User: An exposed strand edge offers backbone hydrogen bonds, but a binder must also suit the greasy and polar side chains around it. How does a minibinder manage that on this SCP domain-containing protein from Cyanophyceae?

Target: MDLDQPVYVERDGEWLRARILYGIISAGRPAFTVQYHGDRAIEENVPIFRIQNVDVTQTHNASSQAYDLSTQAGIDEMLAAHNYWRSQVGIAPLTWSDELADFAQDWAEELAAKQRMQHNPNNPDFGENLATGTNIFFSPEQVVNLWGNEVADYDYQTNRCAPGKMCGHYTQLVWEETTEVGCGMVRKDNGWEIWVCNYDPPGNYVGERPY

Starting binder: MRRRYSEEEIEELRREYEEALRKIREVDEELSRKFPHPALKQLPNGGFILTDSDARPKTRDPEAIREEERLQDELMELIFEAVRLYRELAEALR

The two are predicted to dock like this:
């Protein structure tokens, strides 16, 4: 979940529109402070199971949101989030690659063991996006939106990023020639996590537009 | 009921935490001056968000690449230290 993104929070048997003000690690588990839209009440220490990034008042998704990539639901959410951004610019959706996902997962596990954030030095031919957070609990959609929100700094006409900014995560998301994505992640109990996505064919050739 | 932390210990933790934050800002600013730099976001709960993406082709000077990696490693070490201090300070103030 994006920390500024509206969410729905279960309160007294109802799903109410709210926003996450911030999250913390409490007793080794993620807990969130939220503000309800309707009555502006603030509730602290809301567990993840009471928070949804989809409108659950429509009742077609009653299960817990995926917050890792160990399940098909998490993989589906990660892919759908990528394809949301691609749909906004009218290019073909990506398909998921288990080979890219295994490659990304192996790197995420190495980064977790090292406690580092580095691009894979043994990656000659794939695009790569990284995200890390401390004292946070990302969904797949939130991770992709961290990358996609760079569009605000990107000028398509000049193919330039605003000075001092990075737009390369966004341009890889919407790289038209890229056909496949695979991702991995590690989440530690101390509230640190690392997300890795790899892309084939790679994007972000200097001087080329993503679409 | 016994205190786990003296007022002097709490004040020392505060100083260490603020020093870690200052160092994080210095390294982040150095990265921004020298390289295209991922957005570092500080969270109200003492956490941080950091991203990075790869551009192609990578024809940069190998020495520049090593310096960027050194600074990124230092930044990550400082972030983990700041998070540890924040949690310890939060526990001491409970």
């Amino acid at each position: 979940m994006d920390l500024d993104q509206p969410v729905y929070v279960e309160r007294d048997g109802e799903w109410l529109r709210a926003r996450i003000l911030y999250g913390i690690i409490s007793a080794g588990r993620p807990a969130f402070t939220v503000q309800y839209h309707g009555d502006r009440a603030i509730e602290e220490n809301v567990p993840i199971f009471r928070i949804q990034n989809v409108d659950v008042t429509q009742t077609h998704n009653a299960s817990s949101q995926a917050y890792d990539l160990s399940t098909q639901a998490g993989i589906d959410e990660m892919l759908a989030a990528h394809n949301y951004w691609r749909s906004q610019v009218g290019i073909a959706p990506l398909t998921w690659s288990d080979e890219l996902a295994d490659f990304a997962q192996d790197w995420a596990e190495e980064l977790a063991a090292k406690q580092r954030m580095q691009h894979n030095p043994n990656n000659p031919d794939f695009g790569e996006n990284l995200a890390t957070g401390t004292n946070i609990f990302f969904s797949p959609e939130q991770v992709v939106n961290l990358w996609g929100n760079e569009v605000a700094d990107y000028d398509y006409q000049t193919n330039r990023c605003a000075p001092g900014k990075m737009c390369g995560h966004y341009t890889q998301l919407v790289w038209e020639e890229t056909t496949e994505v695979g991702c991995g992640m590690v989440r530690k109990d101390n509230g640190w996590e690392i997300w890795v996505c790899n892309y084939d064919p790679p994007g972000n050739y200097v001087g080329e537009r993503p679409y | 009921m016994r205190r786990r932390y003296s007022e002097e210990e709490i004040e020392e933790l505060r100083r260490e935490y603020e020093e870690a934050l200052r160092k994080i800002r210095e390294v982040d600013e150095e990265l921004s001056r020298k390289f295209p730099h991922p957005a570092l976001k500080q969270l109200p709960n003492g956490g941080f968000i950091l991203t990075d993406s790869d551009a192609r082709p990578k024809t940069r000077d190998p020495e520049a690449i090593r310096e960027e990696e050194r600074l990124q490693d230092e930044l990550m070490e400082l972030i983990f230290e700041a998070v540890r201090l924040y949690r310890e300070l939060a526990e001491a103030l409970r």

Advisor: It pairs its second strand with the target's edge around L130 to T134, while its second helix lies against target Q115 to Q118. These structures and all the binding effects are computed, not measured.

User: What do T51D and R56K do together?

Advisor: Binder T51 grazes target A131, W147 and their neighbors, and R56 rests on target N204 and Y205. The pair is predicted to weaken binding sharply. D51 sits against target A131, L146 and H169, close to the like charge of E150, and K56 has no lasting partner. Either change could be responsible, so both are dropped.

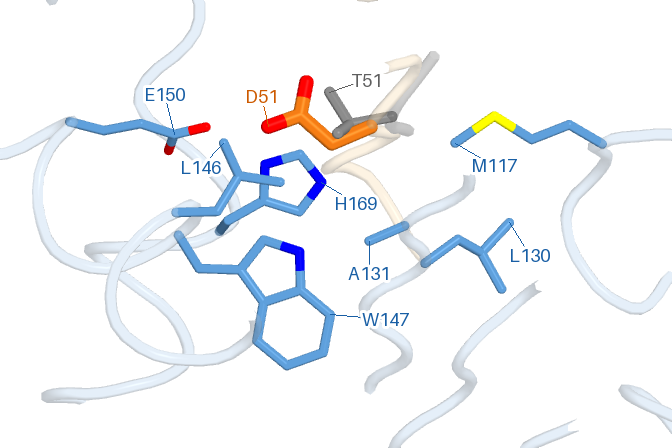
T51D near target L146, W147 and E150, with the old side chain gray, the new one orange and target residues blue. Only one of the repeated predictions is pictured each time, with dashes for its possible hydrogen bonds; a bond that most other predictions lack is treated as absent in the text.

User: And L50E?

Advisor: Binder L50 lies against target M117 and T132, sharing backbone hydrogen bonds with T132. The variant scores far below the start and cannot be placed reliably on the target. A carboxylate is probably costly to bury in the middle of the strand pairing.

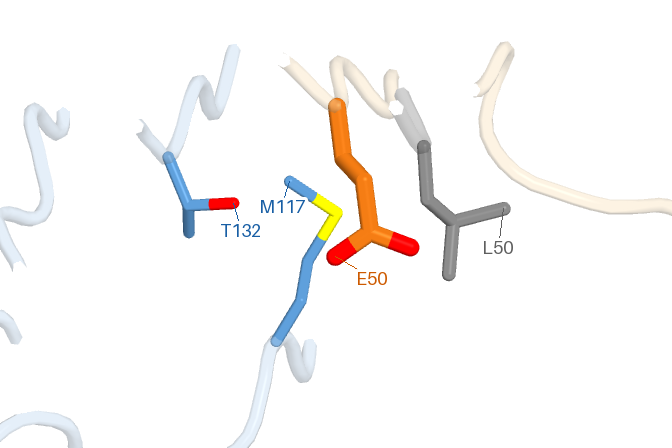
L50E with target M117 and T132.

User: What about L50A with A55N?

Advisor: This changes the same leucine, plus an alanine that skims target N204. Binding is much less likely, by the model. A50 keeps the backbone pairing but loses the side-chain packing, N55 makes only faint contacts, and the binder shifts. Lost hydrophobic bulk is a plausible cause, though not isolated. The start remains the working design.

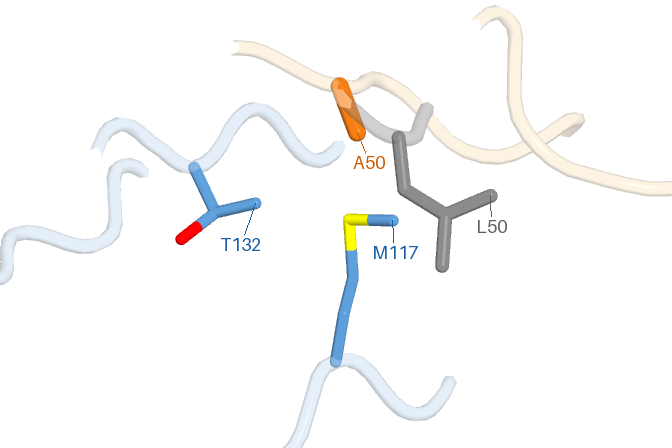
L50A with target M117 and T132.

User: What happens with R56F?

Advisor: The arginine touches target N204 and Y205. Replacing it is predicted to boost binding, and F56 enters the working design. The ring settles among target P124, F126, G127, P202 and Y205, and its backbone hydrogen-bonds with N204 and V206. A broad, nonpolar side chain seems to fill this recess while holding the main chain against the target loop.

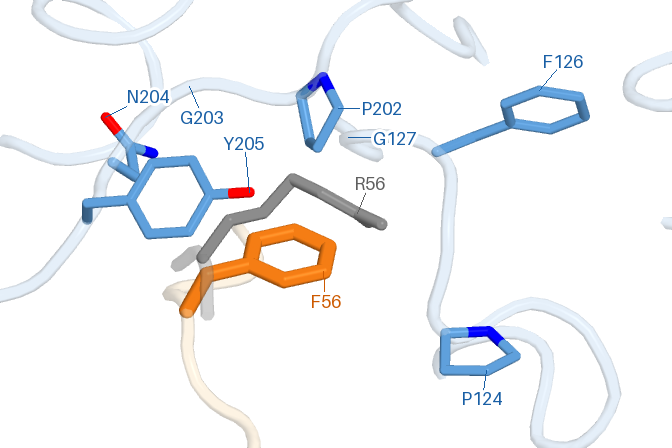
R56F among target P124, F126, P202 and Y205.

User: Next come D28H and S32M, in the first helix.

Advisor: Neither original residue has a steady hold on the target. The pair scores above the working design and is kept. H28 still makes no regular contact, but M32 reaches target G164. That extra packing may help, although the step cannot separate the mutations.

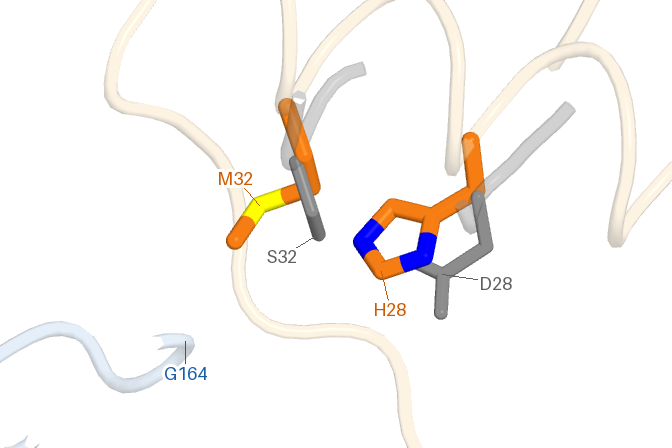
S32M and D28H with target G164.

User: How about F48Y, L50N, F56I and I79L at once?

Advisor: Binder F48 pairs with target T134 and I79 brushes it, while L50 and F56 sit as described. The set is predicted to diminish binding greatly and is discarded. Y48 adds a hydrogen bond to target W192, but N50 loses side-chain contact with T132, and L79 touches nothing consistently. I56 keeps its backbone bonds and target Y205, leaving the rest of the recess. Thinner packing at 50 and 56 is a likely contributor.

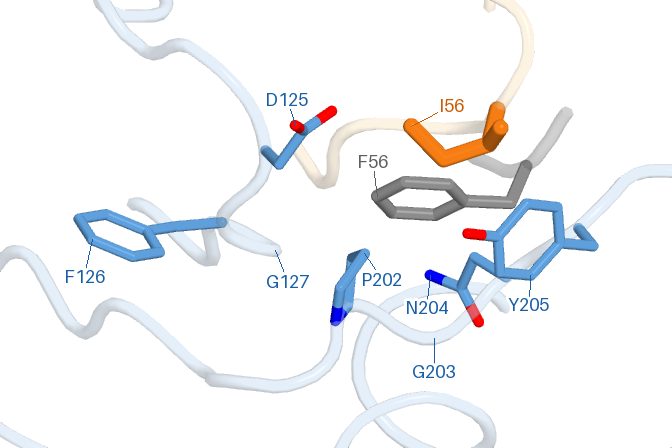
F56I beside target F126, P202 and Y205.

User: What of S53P with R87N?

Advisor: Binder S53 hydrogen-bonds to target N129, G168, H169 and N204, and R87 to target N135 and the N190 backbone. This step scores below the working design. P53 has only a backbone bond to target H119, N87 retains just N135, and binder L50 loses its packing. Proline lacks both a hydroxyl and a backbone NH, so it may disrupt this polar stretch, but R87N could share the blame.

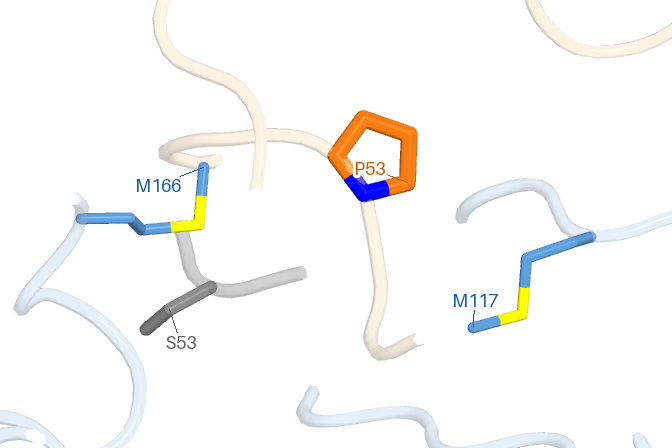
S53P with target M117 and M166, the old binder laid onto the new pose.

User: And F56L with F80V?

Advisor: F56 occupies its recess, and binder F80 leans on target Q115 and W192. The variant is less likely to bind, by the model, so both phenylalanines stay. L56 holds target P202 and Y205 but misses D125 to G127, and V80 no longer reaches W192. The smaller side chains apparently cover too little surface.

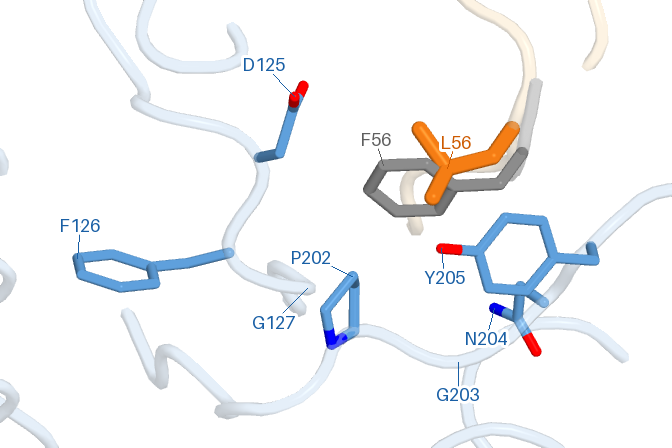
F56L beside target F126, G127, P202 and Y205.

User: What do D52Y and D54K do?

Advisor: Binder D52 hydrogen-bonds to target H119 and touches L130, while D54 sits near the like charge of target E128. The mutations are predicted to strengthen binding, and both carry forward. Y52 spreads over target M117, H119 and L130, K54 lies along E128, and binder K58 gains a salt bridge to target D125. Wider packing and relief of repulsion could both contribute.

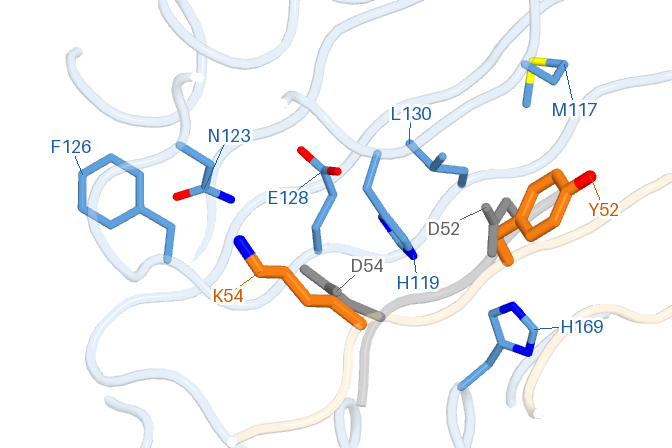
D52Y and D54K with target M117, H119, E128 and L130.

User: What if Y52D restores the aspartate alone?

Advisor: That removes the ring lying across target M117, H119 and L130. The result scores far below the working design, so Y52 stays. D52 recovers its hydrogen bond to H119 but loses side-chain packing with M117 and L130. With K54 present, covering that patch appears to matter more than the hydrogen bond, which suggests tyrosine contributed to the previous gain.

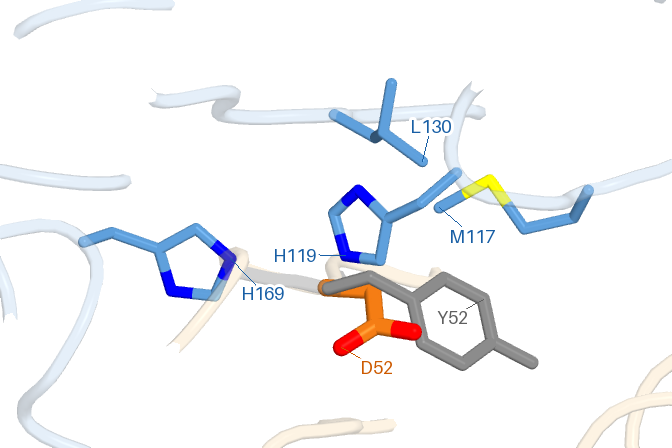
Y52D with target M117, H119, L130 and H169.

User: What about A90M?

Advisor: Binder A90 touches target F49, outside the main site. Predicted binding is essentially unchanged, and the mutation is not adopted. M90 merely skims target L3, so the longer side chain seems to find little to grip.

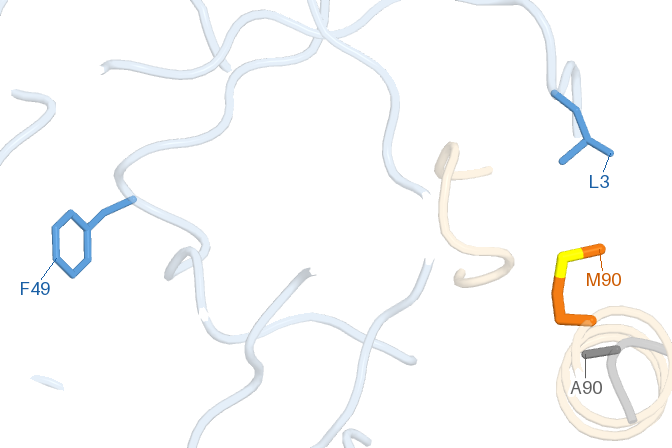
A90M with target L3 and F49.

User: The next step combines A39V, N45L, G46A and L50V.

Advisor: Binder A39 touches target M166, N45 hydrogen-bonds with target N135, G46 grazes that residue, and L50 still sits on T132. The combination is much less likely to bind, by the model, and is set aside. No dependable placement emerges, so contacts cannot explain it. Losing asparagine and glycine might strain the turn into the strand, and position 50 is altered again.

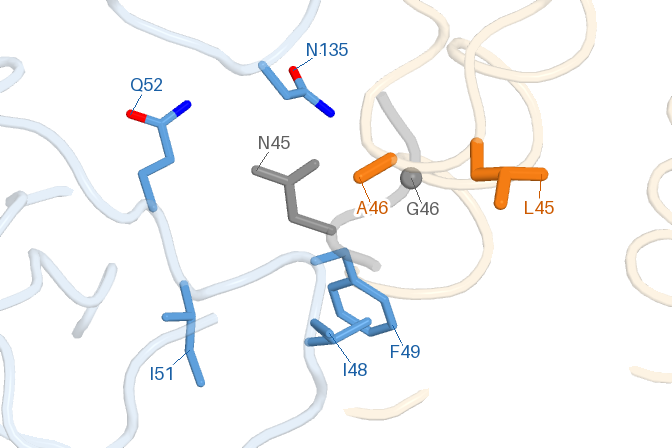
N45L and G46A near target F49, Q52 and N135, the variant laid onto the earlier design's pose.

User: How do H37V and M76V fare?

Advisor: Binder H37 rests on target M166, and M76 on target R116, M117 and W192. The pair is predicted to weaken binding markedly, leaving the working design as it is. V37 only brushes M166, and V76 hardly reaches Q115 and M117. Valine is probably too short to bridge these gaps, though the mutations are not tested separately.

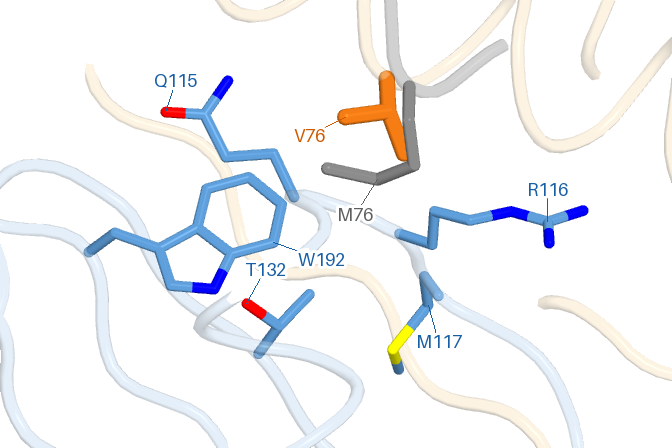
M76V with target R116, M117 and W192.

User: And P36R, H37N, A55M and I79V?

Advisor: Binder P36 has no regular partner, H37 contacts target M166, A55 skims target N204 and V206, and I79 brushes T134. Together the mutations are predicted to boost binding, and all join the working design. R36 hydrogen-bonds to the backbone of target K165, while N37 keeps M166 and bonds to H119. M55 lies against N204 and V206, and V79 remains marginal. The gain may come from gripping the flanking loops, with no single mutation proven responsible.

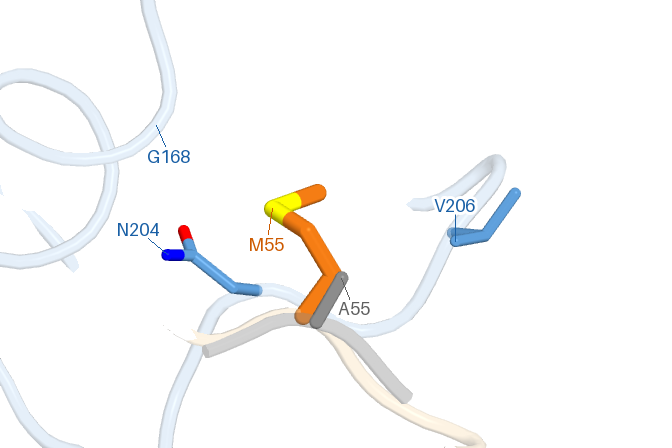
A55M with target G168, N204 and V206.

User: What about I49N with Y52F?

Advisor: Binder I49 nestles against target I136, F138 and L146, and Y52 covers M117, H119 and L130. This variant scores far below the working design and is dropped. N49 retains only F138, and F52 loses H119. An amide probably suits that greasy cluster poorly, although the missing tyrosine hydroxyl may also matter.

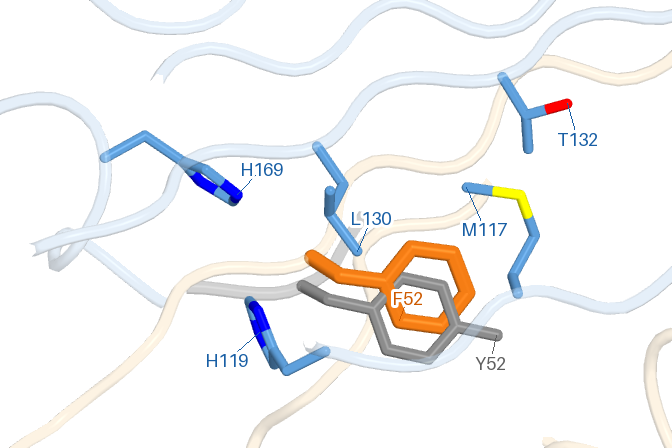
Y52F with target M117, H119 and L130.

User: And Y52R with M55N?

Advisor: These replace the same tyrosine and the methionine lying on target N204 and V206. The variant scores about level with the working design and is not adopted. R52 covers the tyrosine's patch and hydrogen-bonds to the backbone of target M117, while N55 has little contact. Position 52 may need reach more than aromaticity, though a gain there could be masking a loss at 55.

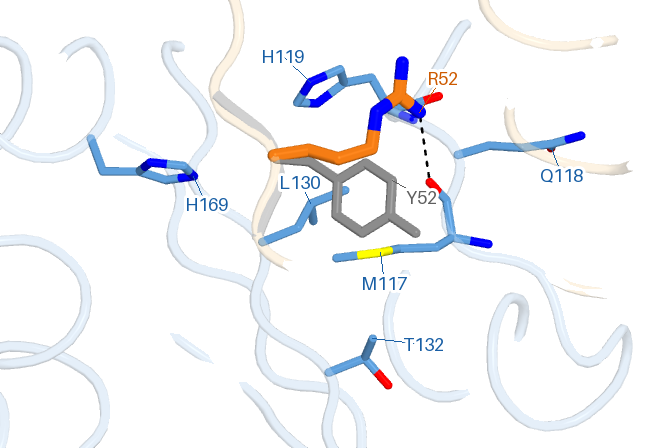
Y52R with target M117, Q118, H119 and L130.

User: Which design comes out best overall?

Advisor: The working design, carrying D28H, S32M, P36R, H37N, D52Y, D54K, A55M, R56F and I79V. It scores far above the start, with a confidently predicted interface.

Final binder: MRRRYSEEEIEELRREYEEALRKIREVHEELMRKFRNPALKQLPNGGFILTYSKMFPKTRDPEAIREEERLQDELMELVFEAVRLYRELAEALR

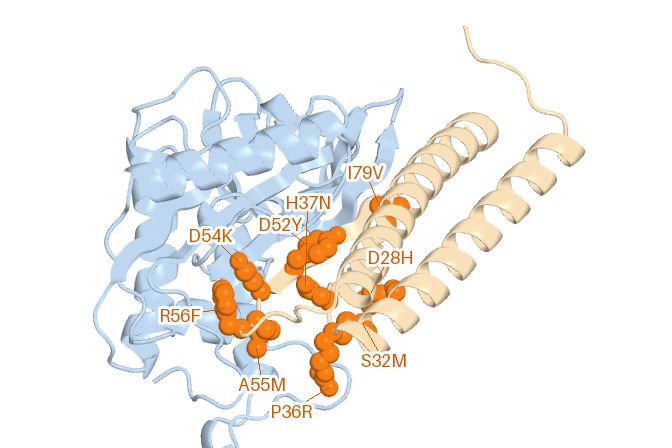
The final complex, with the target pale blue, the binder pale orange and side chains that differ from the start as orange spheres.

User: So what does this target want from a binder?

Advisor: The predictions favor a binder strand, positions 48 to 54, paired with target E128 to T134. Single mutations give the clearest lessons: phenylalanine over arginine at 56 for the recess by target P202 and Y205, tyrosine over aspartate at 52 to span M117, H119 and L130, and leucine over glutamate at 50 beside T132.

Combined mutations suggest keeping hydrophobic I49 against target I136, F138 and L146, uncharged T51, polar S53, and lysine at 54 beside target E128. They also favor bulky M76 and F80 against target M117 and W192, with M32, R36, N37 and M55 reaching the surrounding loops.

The predictions argue against acidic side chains at 50 and 52, and more tentatively at 51 and 54. Proline in the strand and smaller replacements for its hydrophobic side chains also look unfavorable, since backbone pairing often survives in variants predicted to bind much more weakly.